# Reviewing a minibinder for a Rhodococcus EspG family protein

The target is an ESAT-6 protein secretion system EspG family protein from Rhodococcus.

Target sequence: MTWNITPDRFLSLWTTAGSDEFPFPLRYRSTSMWEDEHDANLHAAHEWRRELADPRLEHAIRILHAGEIAVEVYGTAGNADIRVRGGAEGAFAVVARQHVSGDIQITPVQSDALPRAVVAQIPDAPRGREQARAASMRELTEPSGTTSVREQIGESEPRALRRLLLRDRSGAGSIRLLAPNAHGRFTTEADIGWFDVVDDGRYMFMPGADTRVLPATNDILRDELTRRIGRARARRRQDAPTPW

Starting binder: MSGLSKSELQKLFFKKMSDKYPGLKEVYKEIIDSDDDDDDDKEKIEVIFAVFMLSLGRLPHEFYEFIDDLDDN

Each variant's structure and change in binding are computed predictions, not measurements.

## Step 1: E43A/L54I

E43A/L54I ranks far lower than the starting design. Binder E43 forms a salt bridge with target R162 and lies against L166, while binder L54 meets target F195 and F205. Alanine removes the charge and isoleucine moves a branch toward the backbone. Either could be costly, but the variant has no reliable placement to inspect. The start remains the working design.

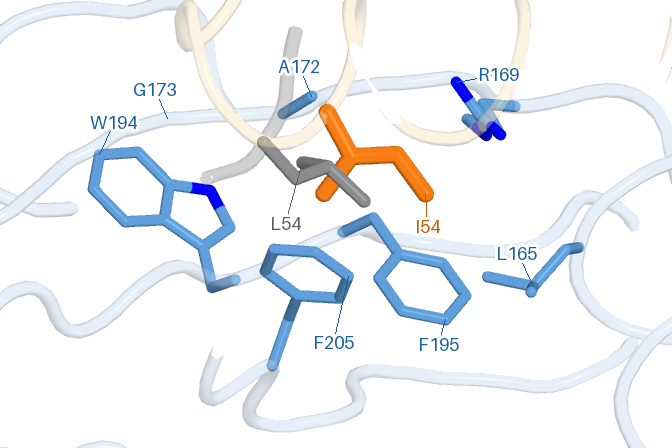
L54I is shown near target R169, F195 and F205, with the old side chain gray, the new one orange and target residues blue. Only one of the repeated predictions is pictured each time, with dashes for its possible hydrogen bonds; a bond that most other predictions lack is treated as absent in the text.

## Step 2: E46V/S55N

With E46V/S55N, the design is expected to be a much weaker binder. On binder helix 3, E46 only grazes target L166, and S55 rests against target P207. The substitutions remove a peripheral charge and enlarge a small contact residue. The resulting complex is too uncertain to show which matters, and neither is kept.

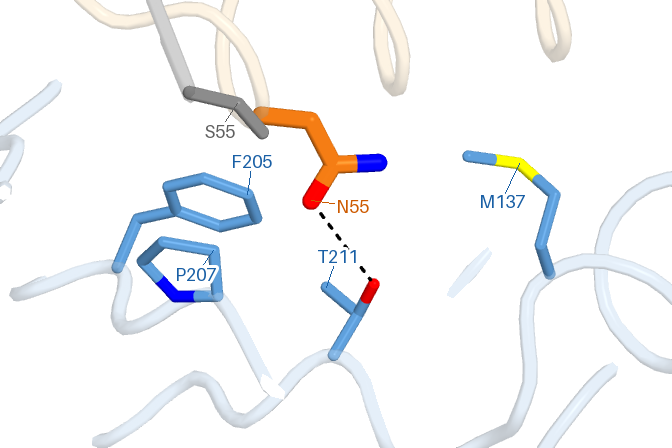
S55N is shown with target M137, F205, P207 and T211.

## Step 3: D40S/R58H

D40S/R58H comes out far behind in the prediction. Binder D40 makes only glancing contact, but binder R58 lies against target F24 and pairs with target E72. Histidine is shorter and mostly neutral, so it probably cannot maintain that salt bridge. The variant finds no dependable binding position, and D40S may share the blame.

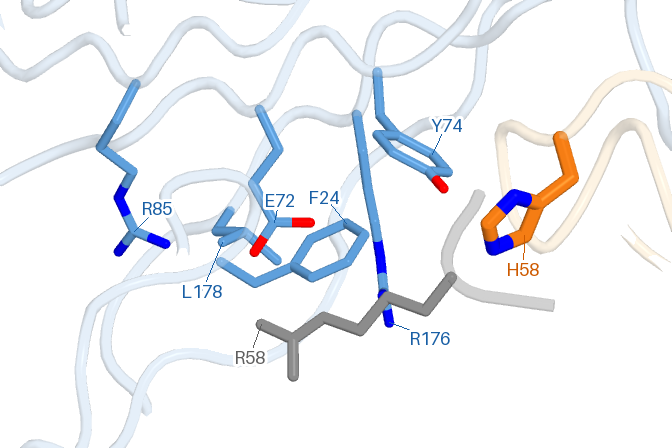
R58H is overlaid on the earlier design's pose near target F24, E72, R85 and R176.

## Step 4: D38N/L56D

D38N/L56D ranks higher and becomes the working design. Both positions are in binder loops, and neither had a lasting target contact. N38 still has none, whereas D56 forms a salt bridge with target R176. Replacing an unused hydrophobic side chain with an acid beside this arginine is the likely gain, although the substitutions are not tested separately.

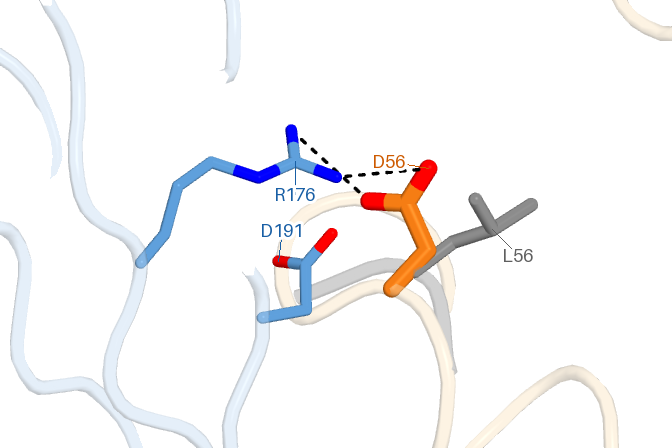
L56D is shown with target R176 and D191.

## Step 5: S55A/H61N

S55A/H61N falls far behind the working design in the prediction. Binder S55 touches target P207, and H61, on binder helix 4, sits against the aromatic rings of target F24 and Y74. Losing both a hydroxyl and an imidazole ring may be more than this interface can absorb, but no trustworthy pose remains to confirm it.

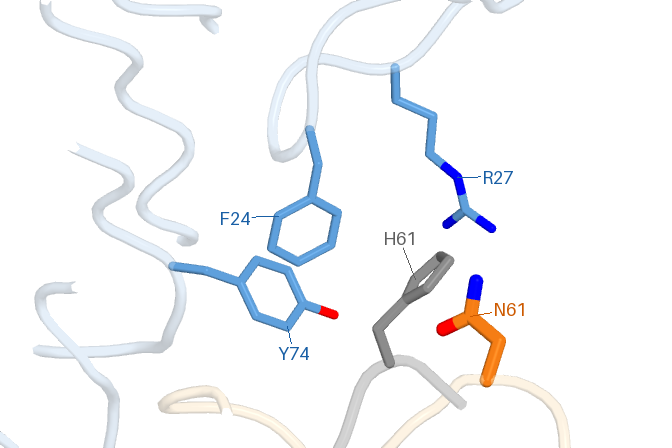
H61N is overlaid on the earlier design's pose beside target F24, R27 and Y74.

## Step 6: F52Y/L54R

The F52Y/L54R variant is expected to be a far weaker binder. In the working design, F52 contacts target M137, and L54 nestles against target R169, F195 and F205. Arginine would bring a positive charge into a largely hydrophobic site beside another arginine. That is a plausible cause, though the variant cannot be placed reliably and the added tyrosine hydroxyl may also count.

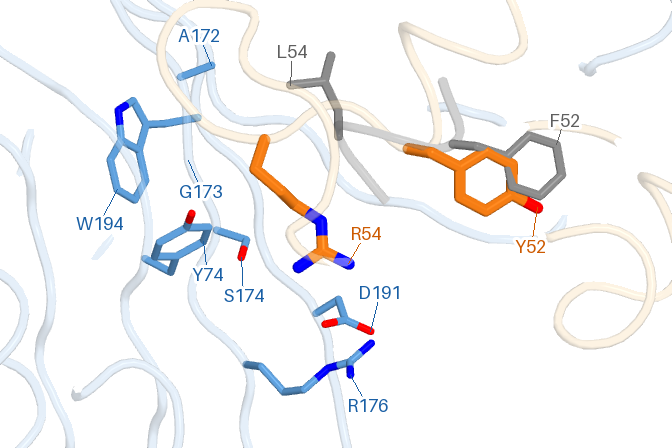
F52Y/L54R is overlaid on the earlier design's pose with target Y74, S174, R176, D191 and W194.

## Step 7: S55D/P60L

S55D/P60L ranks about level with the working design and is not adopted. Binder L60 reaches target Y74, which proline only brushed. Binder Y64 also meets that ring, and the binder's G57 backbone hydrogen-bonds to target S174. However, D55, while still against target P207, puts negative charge near target D191, and binder D40 loses a hydrogen bond to target S144. The gains and losses may cancel.

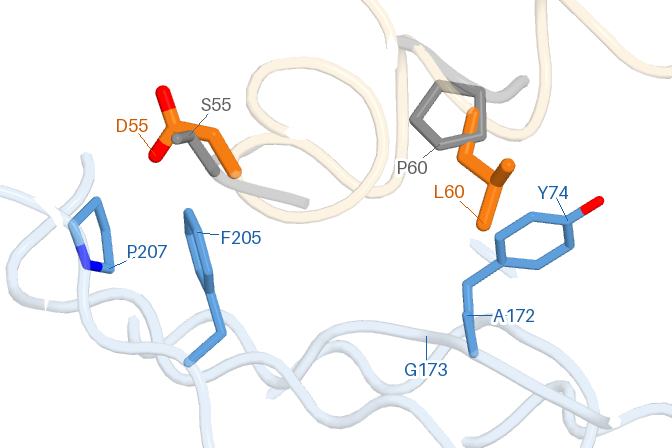
S55D/P60L is shown with target Y74, A172, G173, F205 and P207.

## Step 8: V51W/H61W

V51W/H61W ranks lower. Binder W51 retains valine's contacts with target M137 and F205, reaches P207 and hydrogen-bonds to T211. Binder W61 stays against target F24 and Y74, and the G57 backbone bonds to target S174. Yet binder F52 loses its contact with target M137. The bulky rings may disturb neighboring packing, though the contacts alone do not explain the decline.

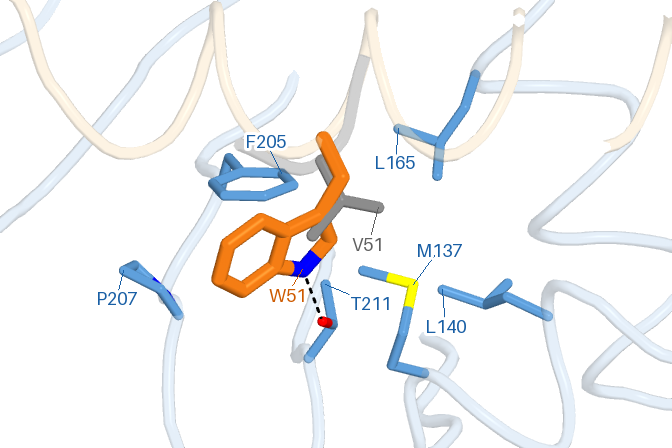
V51W is shown among target M137, F205, P207 and T211.

## Step 9: D56N/H61N

The prediction puts D56N/H61N far behind. Binder N56 has roughly aspartate's shape without its charge, and the salt bridge to target R176 gives way to faint contact with S174 and R176. Binder N61 only skims target F24 and Y74, where histidine sat firmly. Both losses probably contribute, and the working design stands.

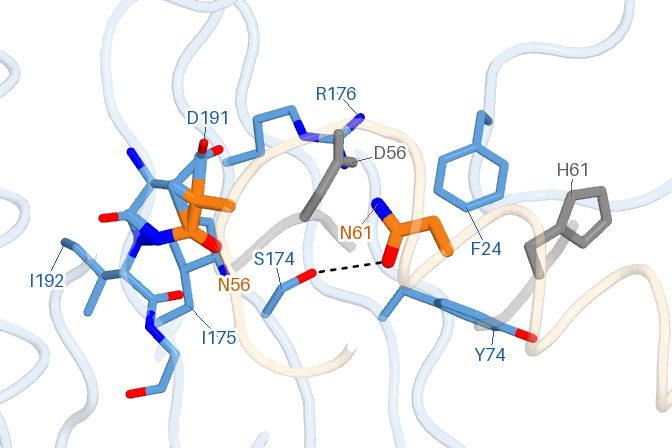
D56N/H61N is shown with target F24, Y74, S174 and R176.

## Step 10: L54I/R58V

L54I/R58V is expected to make a much weaker binder. Binder I54 keeps leucine's partners, but V58 loses target F24 and the salt bridge to E72. The binder shifts, bringing its K20 to target R176, D191 and G208. Its E43 and V47 leave target L166, and its D40 no longer bonds to target S144. Losing arginine is the most visible explanation, but L54I also appears in step 1 and cannot be cleared.

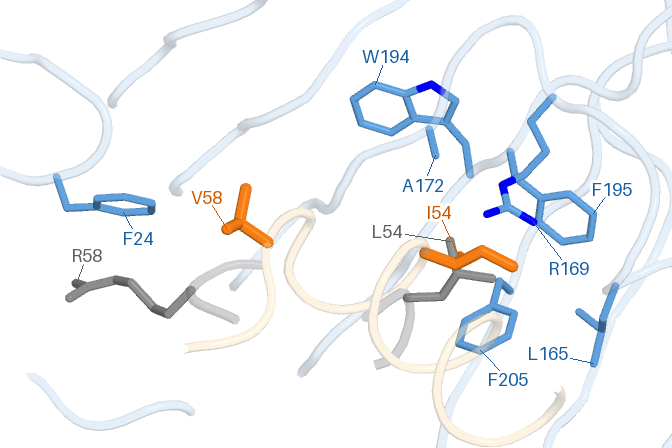
L54I/R58V is shown with target F24, R169, F195 and F205.

## Step 11: L9I/P60M

L9I/P60M comes out ahead in the prediction and is carried forward as the working design. Position 9, on binder helix 1, makes no consistent target contact either way. Where proline scarcely reached target Y74, the long, flexible M60 lies across target Y74, A172 and G173. Binder H61 gains a hydrogen bond to target R83, and binder Y64 settles against target Y74 and T76. This suggests that P60M seats helix 4 more fully, although an indirect effect of L9I is possible.

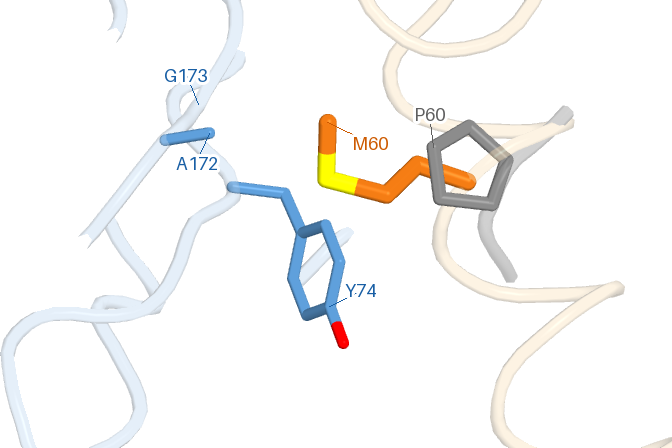
P60M is shown with target Y74, A172 and G173.

## Step 12: V47T/H61N

V47T/H61N leaves the ranking essentially unchanged and is not kept. Binder T47, similar to valine in shape but more polar, holds target L140 and R162 while losing L166. Binder N61 preserves the contacts with target F24 and Y74 and the bond to R83, so an amide appears adequate here. Elsewhere, binder L54 picks up target R169, and binder D40 loses its bond to target S144.

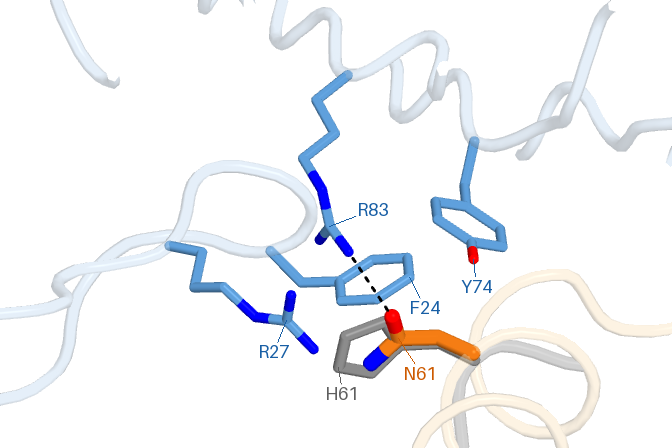
H61N is shown with target F24, R27, Y74 and R83.

## Step 13: E46D/S55A

E46D/S55A is expected to bind about as well as the working design, which stays in place. Binder D46 keeps the negative charge and makes fuller contact with target L166, to no evident benefit. Binder A55 meets target P207 as serine does, suggesting that the hydroxyl is dispensable in this setting.

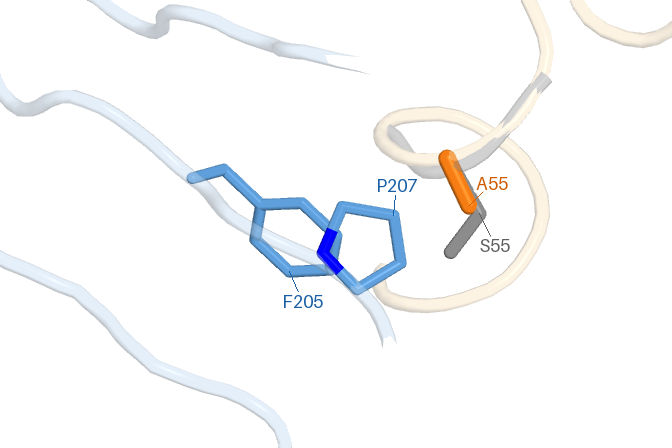
S55A is shown beside target F205 and P207.

## Step 14: E43H/D56F

With E43H/D56F, the design ranks lower. Binder H43 trades the salt bridge to target R162 for a hydrogen bond and packing, and loses target L166. Binder F56 leans on target R176 without pairing with its charge. The binder's S55 backbone gains a bond to that arginine, while its Y64 leaves target T76. These arginines seem to favor acidic partners, though the cost of each substitution is unresolved.

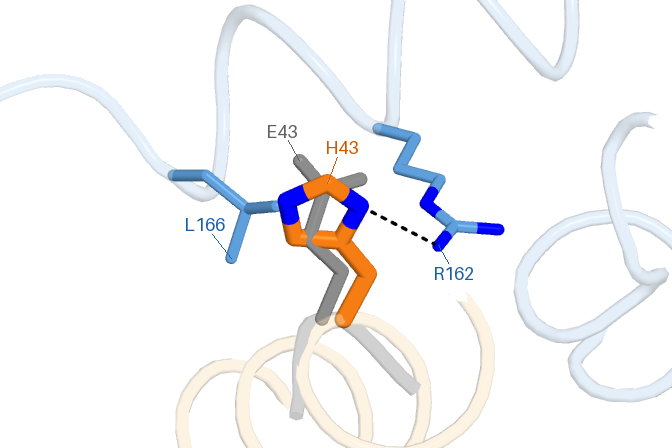
E43H is shown with target R162 and L166.

## Step 15: S55A/H61N

S55A/H61N, now made on the design carrying L9I/P60M, comes out about even in the prediction and is not retained. Binder A55 keeps target P207, and binder N61 keeps target F24, Y74 and the bond to R83. The same pair ranks far lower in step 5, so its effect depends on the background. Extra support from binder M60 and Y64 may explain the tolerance.

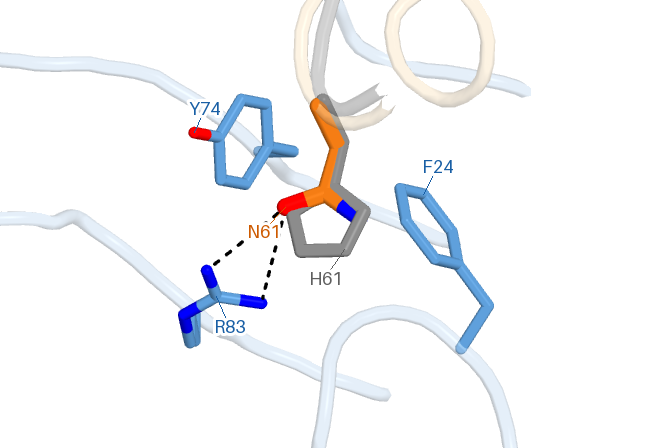
H61N is shown beside target F24, Y74 and R83.

## Step 16: Y64H/I67L

Y64H/I67L ranks alongside the working design without replacing it. Binder H64 stays against target Y74 and adds a hydrogen bond to it, perhaps offsetting the lost contact with target T76. Binder position 67 has no stable target partner with either side chain. A new contact between binder E46 and target L166 brings no net gain.

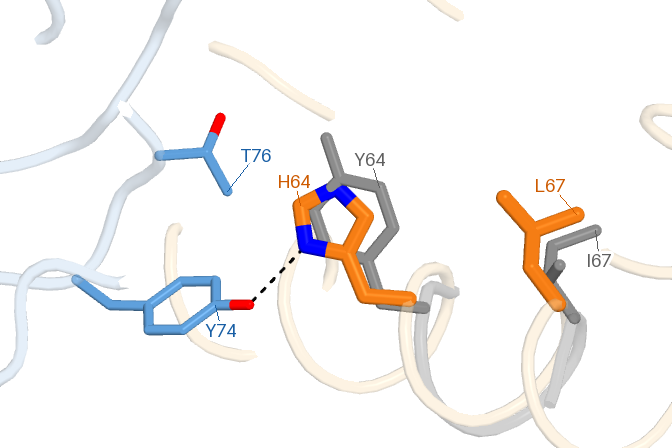
Y64H/I67L is shown with target Y74 and T76.

## Step 17: E30Q/V47T

For E30Q/V47T, predicted binding is about the same, and the working design is unchanged. Position 30, on binder helix 2, does not engage the target steadily before or after. Binder T47 keeps target L140 and R162 and exchanges L166 for T141. As in step 12, a small branched side chain seems sufficient, even with a hydroxyl.

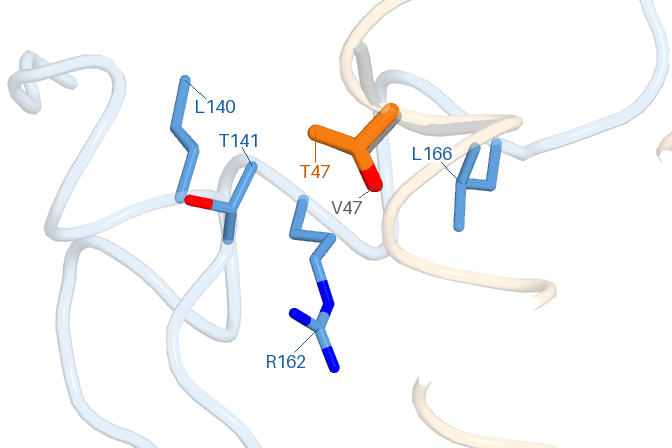
V47T is shown among target L140, T141, R162 and L166.

## Step 18: H61N/Y64H

H61N/Y64H comes out roughly level in the prediction and is not adopted. Binder N61 maintains histidine's contacts with target F24, Y74 and R83. Binder H64 again loses target T76 while touching and hydrogen-bonding to target Y74. With M60 present, helix 4 appears to accept both smaller polar residues together.

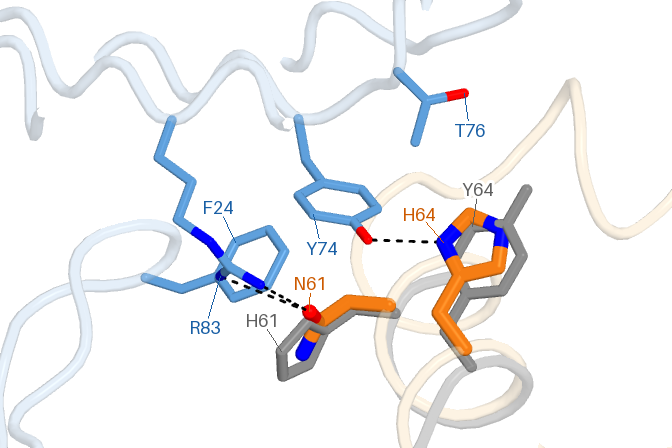
H61N/Y64H is shown with target F24, Y74, T76 and R83.

## The resulting design

The best design carries L9I/D38N/L56D/P60M, from steps 4 and 11. It ranks far higher than the start, and its interface is predicted with confidence.

Final binder: MSGLSKSEIQKLFFKKMSDKYPGLKEVYKEIIDSDDDNDDDKEKIEVIFAVFMLSDGRLMHEFYEFIDDLDDN

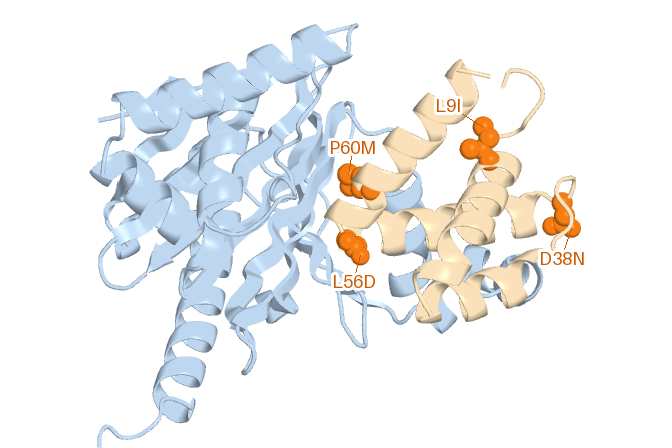
The whole final complex is shown with the target pale blue, the binder pale orange and the side chains that differ from the start as orange spheres.

## What this target wants from a binder

The predictions favor a hydrophobic face on binder helix 3, where V47, I48, V51 and L54 cover target M137, L140, T141, L166, F195 and F205. Threonine is tolerated at binder position 47, and alanine at 55 once L9I/P60M is present. Leucine is the safest choice at 54 and valine at 51, since variants with I54, R54 or W51 all rank lower, though each carries a second substitution.

Around that face, the predictions favor complementary charges: binder D40 and E43 for target R162, binder D56 for target R176, and binder R58 for target E72. Every variant that removes one of these charges falls behind, again always in paired substitutions, so neutral replacements are best avoided. An acid at binder position 55, near target D191, shows no advantage.

On helix 4, the favored arrangement has a long hydrophobic side chain at binder position 60, with methionine covering target Y74, A172 and G173. In that background, position 61 can use histidine or asparagine to bond to target R83, and position 64 can use tyrosine or histidine against target Y74. Without L9I/P60M, every variant that replaces binder H61 ranks lower, so the predictions favor securing the packing around target Y74 before varying that position.